Antibody design against a DUF982 domain-containing protein

The site on this DUF982 domain-containing protein, from the Rhizobium/Agrobacterium group, mixes oily and charged chemistry. Its helices present leucine, methionine, isoleucine and phenylalanine side chains next to arginines and acidic residues, with a partly polar loop alongside. A binder has to cover the hydrophobic surface while leaving the nearby charges either paired or in water. All structures and binding effects here are computed, so experiments might show something different.

Target sequence: MDSAQWVQPVMIVCKQSGQLYTITNTREALDILLRYWPVSDGKAFFDAMEVCIGVAEGRTSKEQARQAFIDAAHEAHIPVEIPDVIRVRV

Starting antibody Fv: VH: QVQLQQSGPRLVRPSQTLSLTCAISGDSVSSIGYAWNWIRQSPSRGLEWLGYTTYVLDPINDYAVSVKSRITVNPDTSRNQFTLQLNSVTPEDTALYYCARGSLVTGILYWGQGTLVTVSS VL: QSALTQPASVSGSPGQSITISCTGTSSDGGNMETVSWYQQHPDKAPKVLLYYVSKRASGVSSRFSGSKSGNTASLTISGLQAEDQADYHCSSIARRFRAVFGGGTKLTVL

The two are predicted to dock like this:
């Protein structure tokens, strides 16, 4: 459940290196939050940790974890990109 | 039900390595989101967190600054246990040592029975 | 110095209510929304009473309650009983998810 792929990945940019990271599942998100997060005491950060752990425990869904991760990134002022499949036309 | 069973020597000589083991039943040391902690207690310092191991993609460890140069905490998934090694001990390391399970976000909820370790000649 | 400050001792008589404080510093006291409280009788391991400030652990009497105001968490024991005589520790989760502990409070029941 926590290693199941998200329907859409989330891409973030490290502020210090400019390097792009692609997050495809809840376990990868939790690893980033633990190892590399620039803020350790924000509410959205702590909520994302709790939701991601909850997926492993069966209390929350991978969709909730993905959204909580995006919210934590916004709190930390980390740029977020979501790949578009098809946006152009009409 | 999670249970934590400690084992290891109770007397260690100065300059040697203190080694303790915490066997886990009712859960896995590799379960996501849990922190497997070592904590010690002495009359002069009270409860003192020493370090944890946690597992996500691989083991992640962190240690108290006061012991960081001497401490190692390792998970052992094959035996479902985790260990404490504290190098170069002195009499100041004499304490009651606990292993404990917490969640990274909820804190410690389960404690082992404690092991009194005396460091002396 | 502990990152969480508790009174060294408190006392009360049977039937009274008492409160034990736990105050964090702005830098090292950790996230006060994560405060846990532990009861420890002599020669016993600590036992969790409360977590997340006010949530009671399974089997813990409703006489134990918790609250927070700013950087101070409080444990309140109502209807004090002789068996409540013990040491009480607070703890919070600090940076890198490290646990920090207060210095402990010895409760004497008179």

Numbering runs sequentially along each chain and follows no antibody scheme. Binder residues are marked heavy or light. Each design is made from the template, meaning the best design so far.

In the starting complex, heavy L104 and V105 of CDR-H3 and light F97 of CDR-L3 together cover target L34, F45, F46, M49, E50 and I53. Heavy V56, L57 and I60 of CDR-H2 lie along the target helix bearing R27, L30, D31, L34 and R35. Heavy I32 rests against target R27 and A56, and light T34 against target F46. Light Y52 hydrogen-bonds to target E50, while heavy D58 forms a salt bridge with target R35 but also sits near the like charge of target D31.

1. Light R95->S, in CDR-L3, is predicted to leave binding about as it is. The arginine only grazes target S40, and the serine does the same. The long, charged side chain apparently contributes little in this pose, so shortening it costs little. The starting design remains the template.

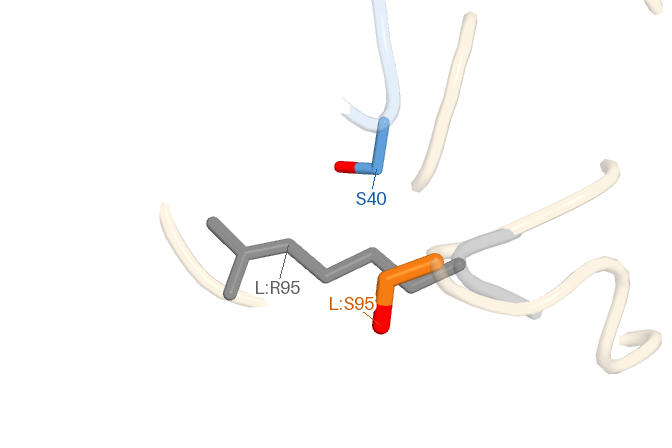
Light R95->S beside target S40, with the old side chain in gray, the new one in orange and the target in blue. Here and below, any dashes link polar atoms that lie close in one sampled model; only those that persist from model to model count as bonds in the text.

2. Heavy I32->W with heavy V56->R is a large loss for predicted binding. In the template, heavy I32 in CDR-H1 contacts target R27 and A56, and heavy V56 contacts target R27, L30 and D31. The new design cannot be placed reliably on the target, so its contacts are unknown. Tryptophan may be too bulky, and arginine would bring a charge close to target L30 and R27, but the two effects cannot be separated. Neither substitution is kept.

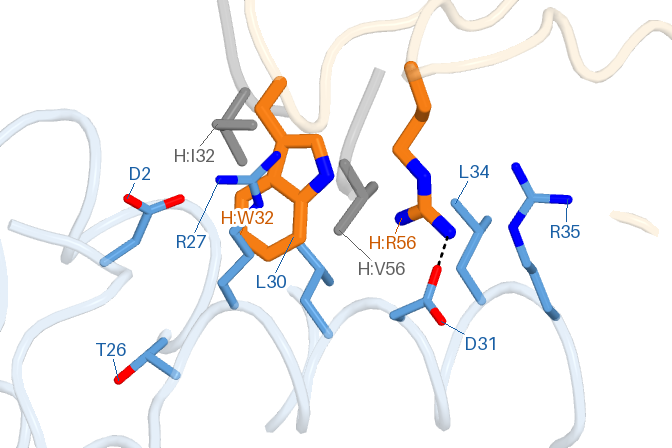
Heavy I32->W and heavy V56->R with target D2, T26, R27, L30, D31, L34 and R35.

3. With heavy L57->T and light R95->S, predicted affinity goes down. Heavy L57 lies against target R27 and D31, whereas the shorter threonine hardly reaches D31. Heavy I32 and V56 also lose target R27. Light Y52 gains packing against target E50 and heavy D58 is no longer close to target D31, but these changes do not compensate. Light R95->S was neutral alone and still just brushes target S40, so the likely cause is the loss of leucine's packing along the nonpolar stem of target R27. The template stays.

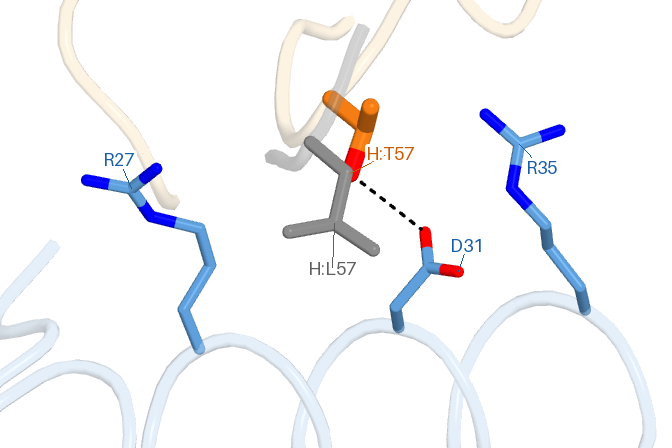
Heavy L57->T with target R27, D31 and R35.

4. For heavy Y34->K with heavy L104->W, computed binding is weakened relative to the template. Heavy position 34 makes only glancing contact with target E57 as either residue, so the lysine gains no salt bridge. The tryptophan keeps the leucine's contacts with target L34 and M49 and extends to L30 and I53, while heavy V105 loses target I53. The larger ring may be displacing its neighbor, although either substitution could be responsible for the decline. Both are dropped.

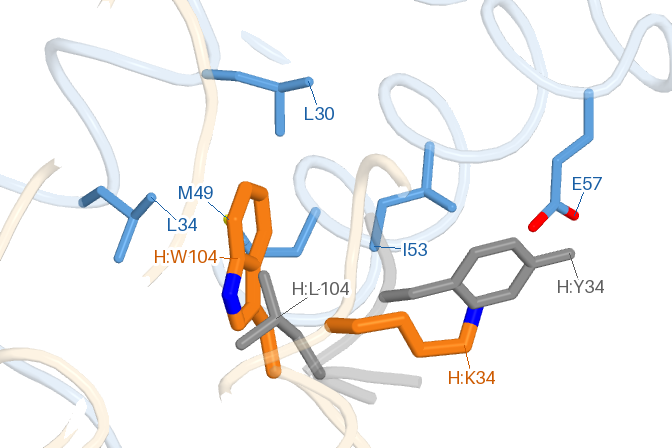
Heavy L104->W and heavy Y34->K with target L30, L34, M49, I53 and E57.

5. If heavy S31->T and light I93->L are built into the binder, the target is expected to find it a tighter partner. Neither position, in CDR-H1 and CDR-L3 respectively, holds a steady contact with the target before or after. Elsewhere, light R95 settles against target S40 and heavy V56 loses target R27. These conservative changes may adjust how the loops sit, but the contacts neither explain the gain nor show which substitution matters. Both are carried forward in the new template.

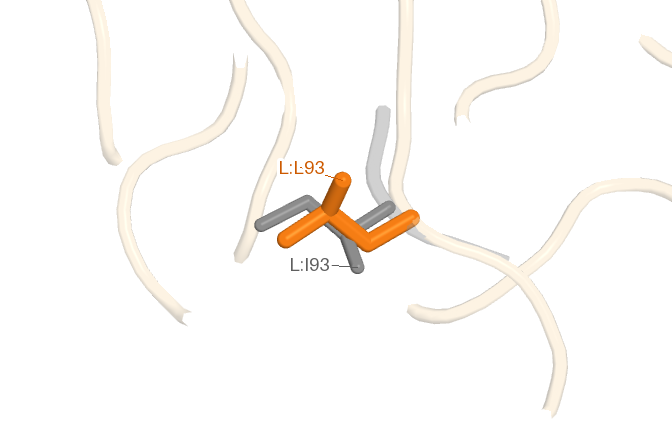
Light I93->L, with no target residue near enough to be drawn.

6. Heavy G33->Y, in CDR-H1, is predicted to weaken binding greatly. The glycine scarcely meets target I53. The tyrosine lies against target L30, I53 and A56, and neighboring heavy I32 loses its contact with A56. An aromatic ring suits such partners chemically, so the trouble is probably shape: the loop may need glycine's small size or backbone freedom to approach the helices. The template keeps glycine.

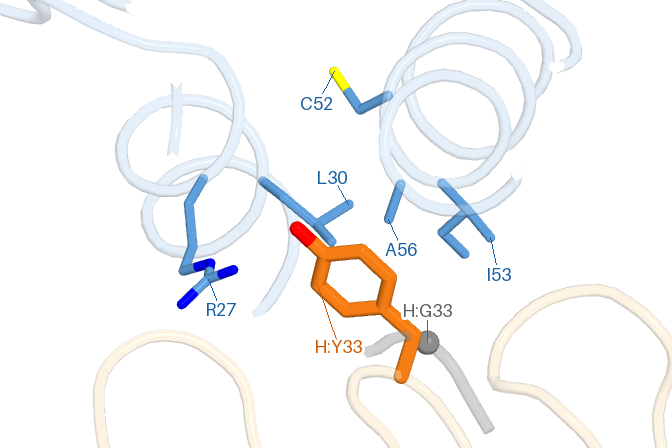
Heavy G33->Y with target R27, L30, C52, I53 and A56.

7. Heavy V56->D is a large loss for modelled binding. The valine sits against target L30 and D31, and with aspartate no dependable pose emerges. A carboxylate in that spot would give up water beside a leucine and face another negative charge, which plausibly accounts for the result. The substitution is discarded.

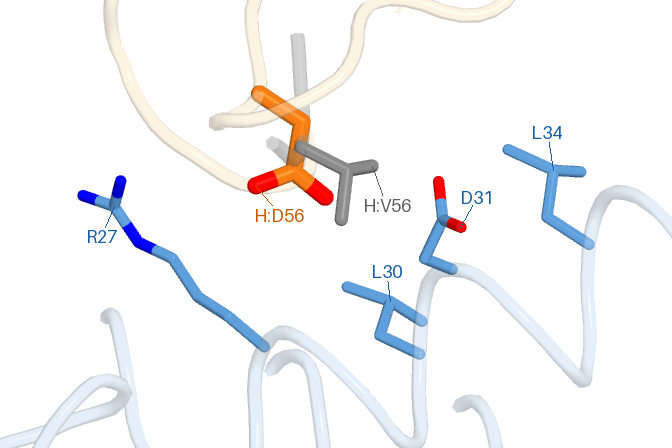
Heavy V56->D laid onto the earlier design's pose, with target R27, L30, D31 and L34.

8. With heavy V56->Q, predicted affinity stays roughly level. Glutamine preserves the packing against target L30 and D31 and adds a backbone hydrogen bond with target R27. Heavy I32 gains target D2 and L30, and heavy Y34 hydrogen-bonds to target E57. In exchange, light R95 loses its packing against target S40, and heavy D58 loses both its salt bridge to target R35 and its unfavorable approach to D31. Heavy position 56 thus seems to accept a polar side chain that is uncharged. The template retains valine.

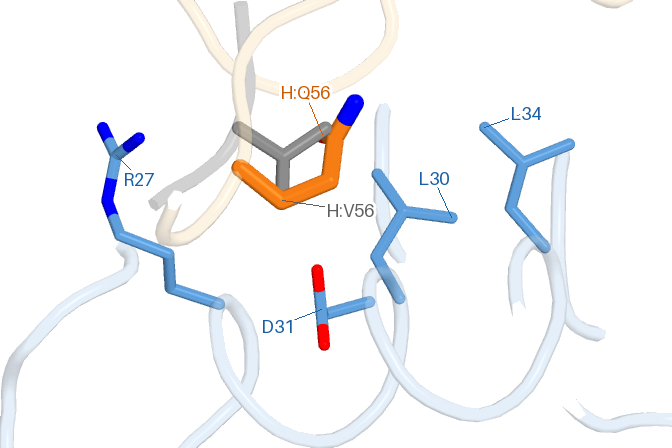
Heavy V56->Q with target R27, L30, D31 and L34.

9. For light A99->S, computed binding is essentially unchanged relative to the template. This CDR-L3 position has no lasting contact with the target as alanine or serine, so the added hydroxyl appears to have no partner across the interface. The substitution is not adopted.

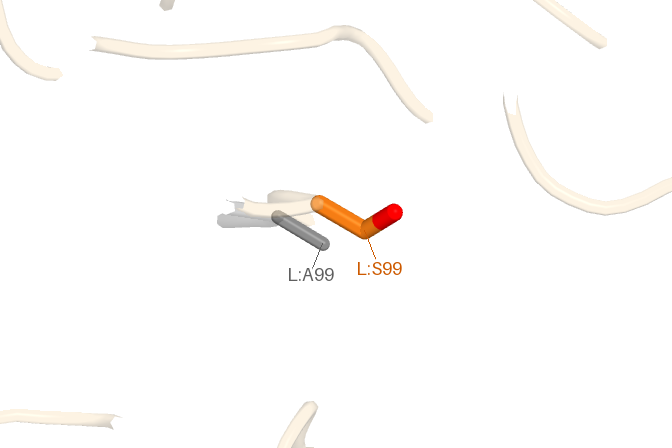
Light A99->S, with no target residue near enough to be drawn.

10. If heavy V56->K and light R95->I are introduced, the target is expected to find the binder a far looser partner. In the template, heavy V56 contacts target L30 and D31, and light R95 contacts target S40. The new design has no trustworthy pose to compare. Lysine might seem a match for target D31, yet designs with arginine, aspartate and now lysine at heavy 56 all fare badly. This suggests that either charge is costly beside target L30, though this pair does not isolate the lysine. The template stays.

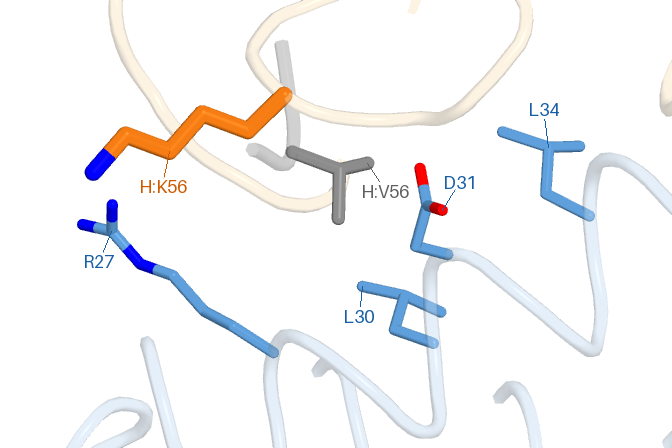
Heavy V56->K laid onto the earlier design's pose, with target R27, L30, D31 and L34.

11. Heavy I60->W in CDR-H2, with light R95->N in CDR-L3, is predicted to weaken binding greatly. Tryptophan contacts target L34 and R35 as the isoleucine does, while asparagine gives up the contact with target S40. Heavy L104 also loses target M49. New contacts do appear: heavy Y34 hydrogen-bonds to target E57, and light R96 rests against target W37 and hydrogen-bonds to its backbone. The bulky ring may shift the binder at the expense of its hydrophobic center, but the asparagine could share the blame. Neither is kept.

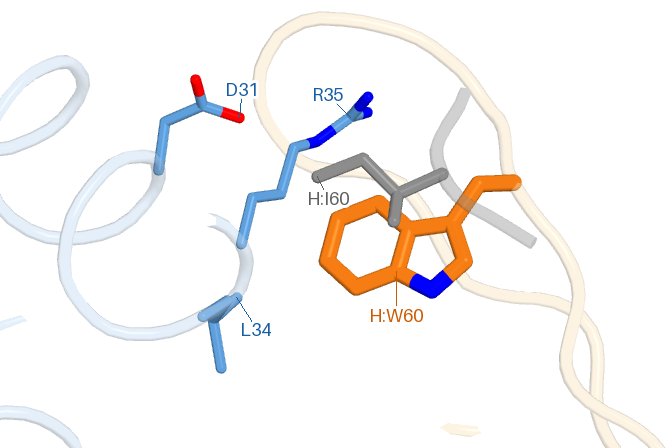
Heavy I60->W with target D31, L34 and R35.

12. Heavy G102->R is a gain for predicted binding. Neither residue at this CDR-H3 position touches the target consistently, yet the interface rearranges. Heavy V56 regains target R27, heavy L57 reaches target E28, and light N31 hydrogen-bonds to the backbone of target S40. Meanwhile heavy V105 loses target F46 and M49, and light Y52 loses its hydrogen bond to target E50. The benefit appears indirect, perhaps because replacing a flexible glycine stiffens or repositions the loop. This design becomes the template.

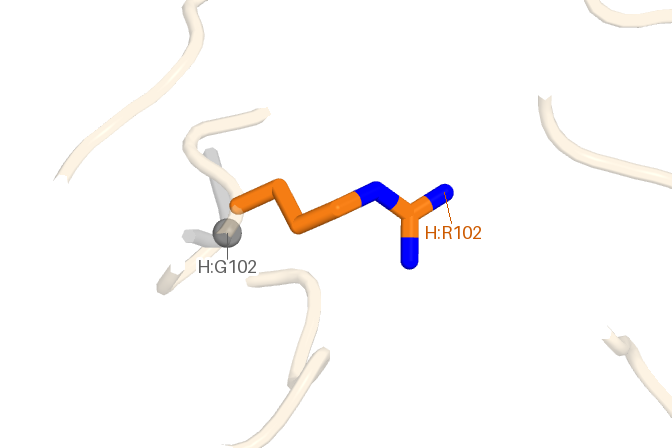
Heavy G102->R, with the old binder laid onto the new pose and no target residue near enough to be drawn.

13. With light R96->G, predicted affinity is about flat. The arginine only skims target L34 and R35, whereas glycine forms backbone hydrogen bonding with target S40, including a link between the main chains. Light N31 moves its hydrogen bond from the backbone of target S40 to that of D41, heavy P59 gains a backbone hydrogen bond with target R35, and light L93 meets target F46. Heavy L104, however, loses target L34. That loss and the cost of stripping water from polar groups may cancel the gains. The template keeps arginine.

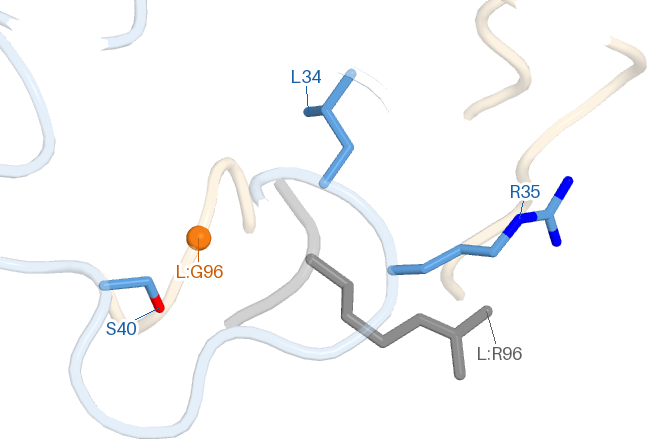
Light R96->G with target L34, R35 and S40.

14. For heavy G107->L with light A94->G, computed binding is about the same as the template's. Heavy position 107, in CDR-H3, has no stable target contact either way, and light position 94 loses a faint touch on target S40. Heavy L104 trades target L34 for I53, heavy V105 recovers target M49, and light Y52 again hydrogen-bonds to target E50, while light N31 loses its bond to target S40. The exchanges seem to balance, and neither substitution is carried forward.

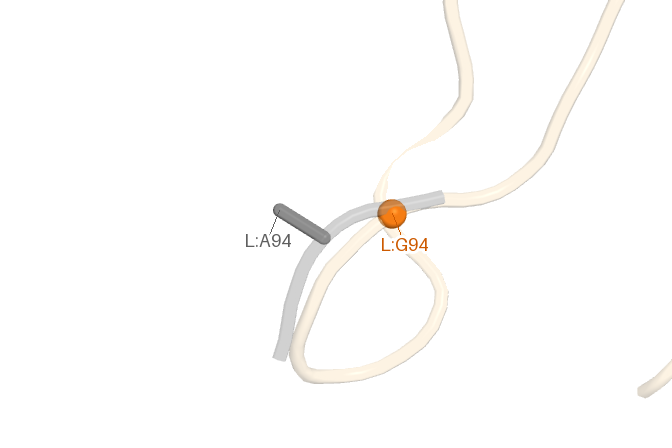
Light A94->G, with no target residue near enough to be drawn.

15. If light A94->G and light R95->I are made together, the target is expected to find the binder much the same partner. Light position 94 stays at the fringe of target S40. Light R95 lies against target P38 and S40 in this template, and isoleucine lies against P38 and V39 instead. A branched hydrocarbon suits proline and valine, but it apparently just replaces what the arginine supplies. The template is unchanged.

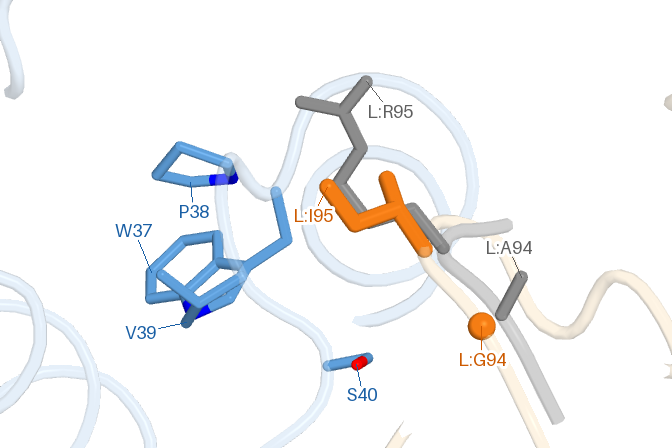
Light R95->I and light A94->G with target W37, P38, V39 and S40.

16. Light R95->I alone is predicted to leave binding about as it is. Contact again moves from target P38 and S40 to P38 and V39, so this loop does not appear to need a positive charge opposite it. The result also points to heavy V56->K as the likelier cause of the loss in design 10, although that design has an earlier template. The isoleucine is not adopted.

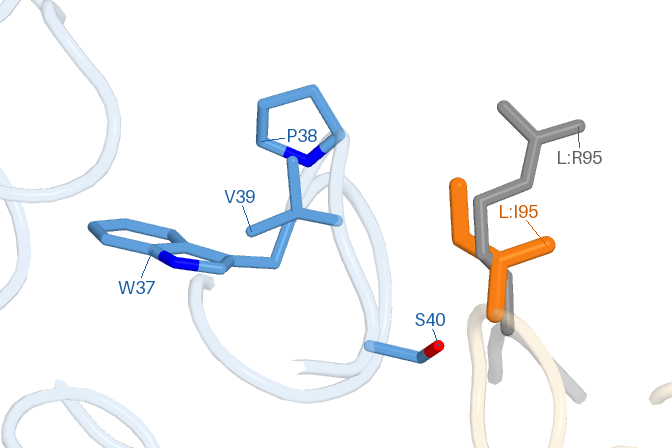
Light R95->I with target W37, P38, V39 and S40.

The best design overall is design 12, which carries heavy S31->T, heavy G102->R and light I93->L. Its predicted binding is far better than that of the starting design, and its interface is modelled with confidence.

Final sequence: VH: QVQLQQSGPRLVRPSQTLSLTCAISGDSVSTIGYAWNWIRQSPSRGLEWLGYTTYVLDPINDYAVSVKSRITVNPDTSRNQFTLQLNSVTPEDTALYYCARRSLVTGILYWGQGTLVTVSS VL: QSALTQPASVSGSPGQSITISCTGTSSDGGNMETVSWYQQHPDKAPKVLLYYVSKRASGVSSRFSGSKSGNTASLTISGLQAEDQADYHCSSLARRFRAVFGGGTKLTVL

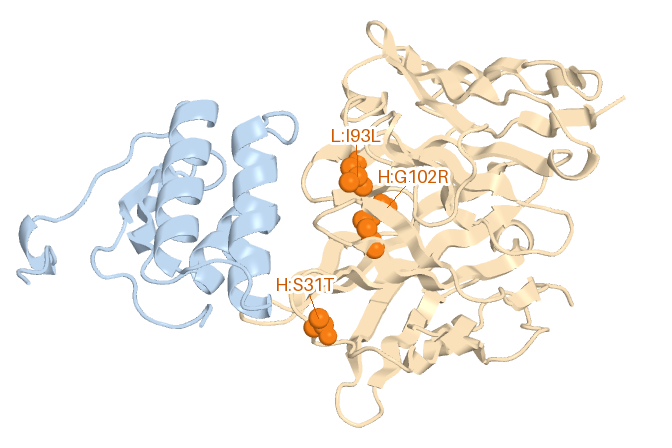
The whole final complex, with the target in pale blue, the binder in pale orange and the side chains that differ from the start as orange spheres.

The predictions favor a binder that covers the target's helices with closely fitting hydrophobic side chains. At the center, heavy L104 meets target L34 and M49, light F97 meets target L34, F45 and M49, heavy V105 meets target E50 and I53, and light T34 meets target F46. Aliphatic residues at heavy 32, 56, 57 and 60 follow the helix from target R27 to R35, packing even against its charged residues. Heavy 56 can be valine or uncharged glutamine, and heavy 57 appears to need leucine's reach. At the target's loop, light N31 supplies a hydrogen bond to the S40 backbone, while light 95 accepts arginine, serine or isoleucine.

The predictions disfavor charge at heavy 56 and a large ring in place of heavy G33. Tryptophan at heavy 32, 60 or 104 also looks unpromising, though each is seen only beside another substitution. Extra contacts are a poor guide by themselves, since the predicted gains come from loop positions with no steady target contact. The favored approach is to preserve the hydrophobic contact residues and vary the loop residues that support them.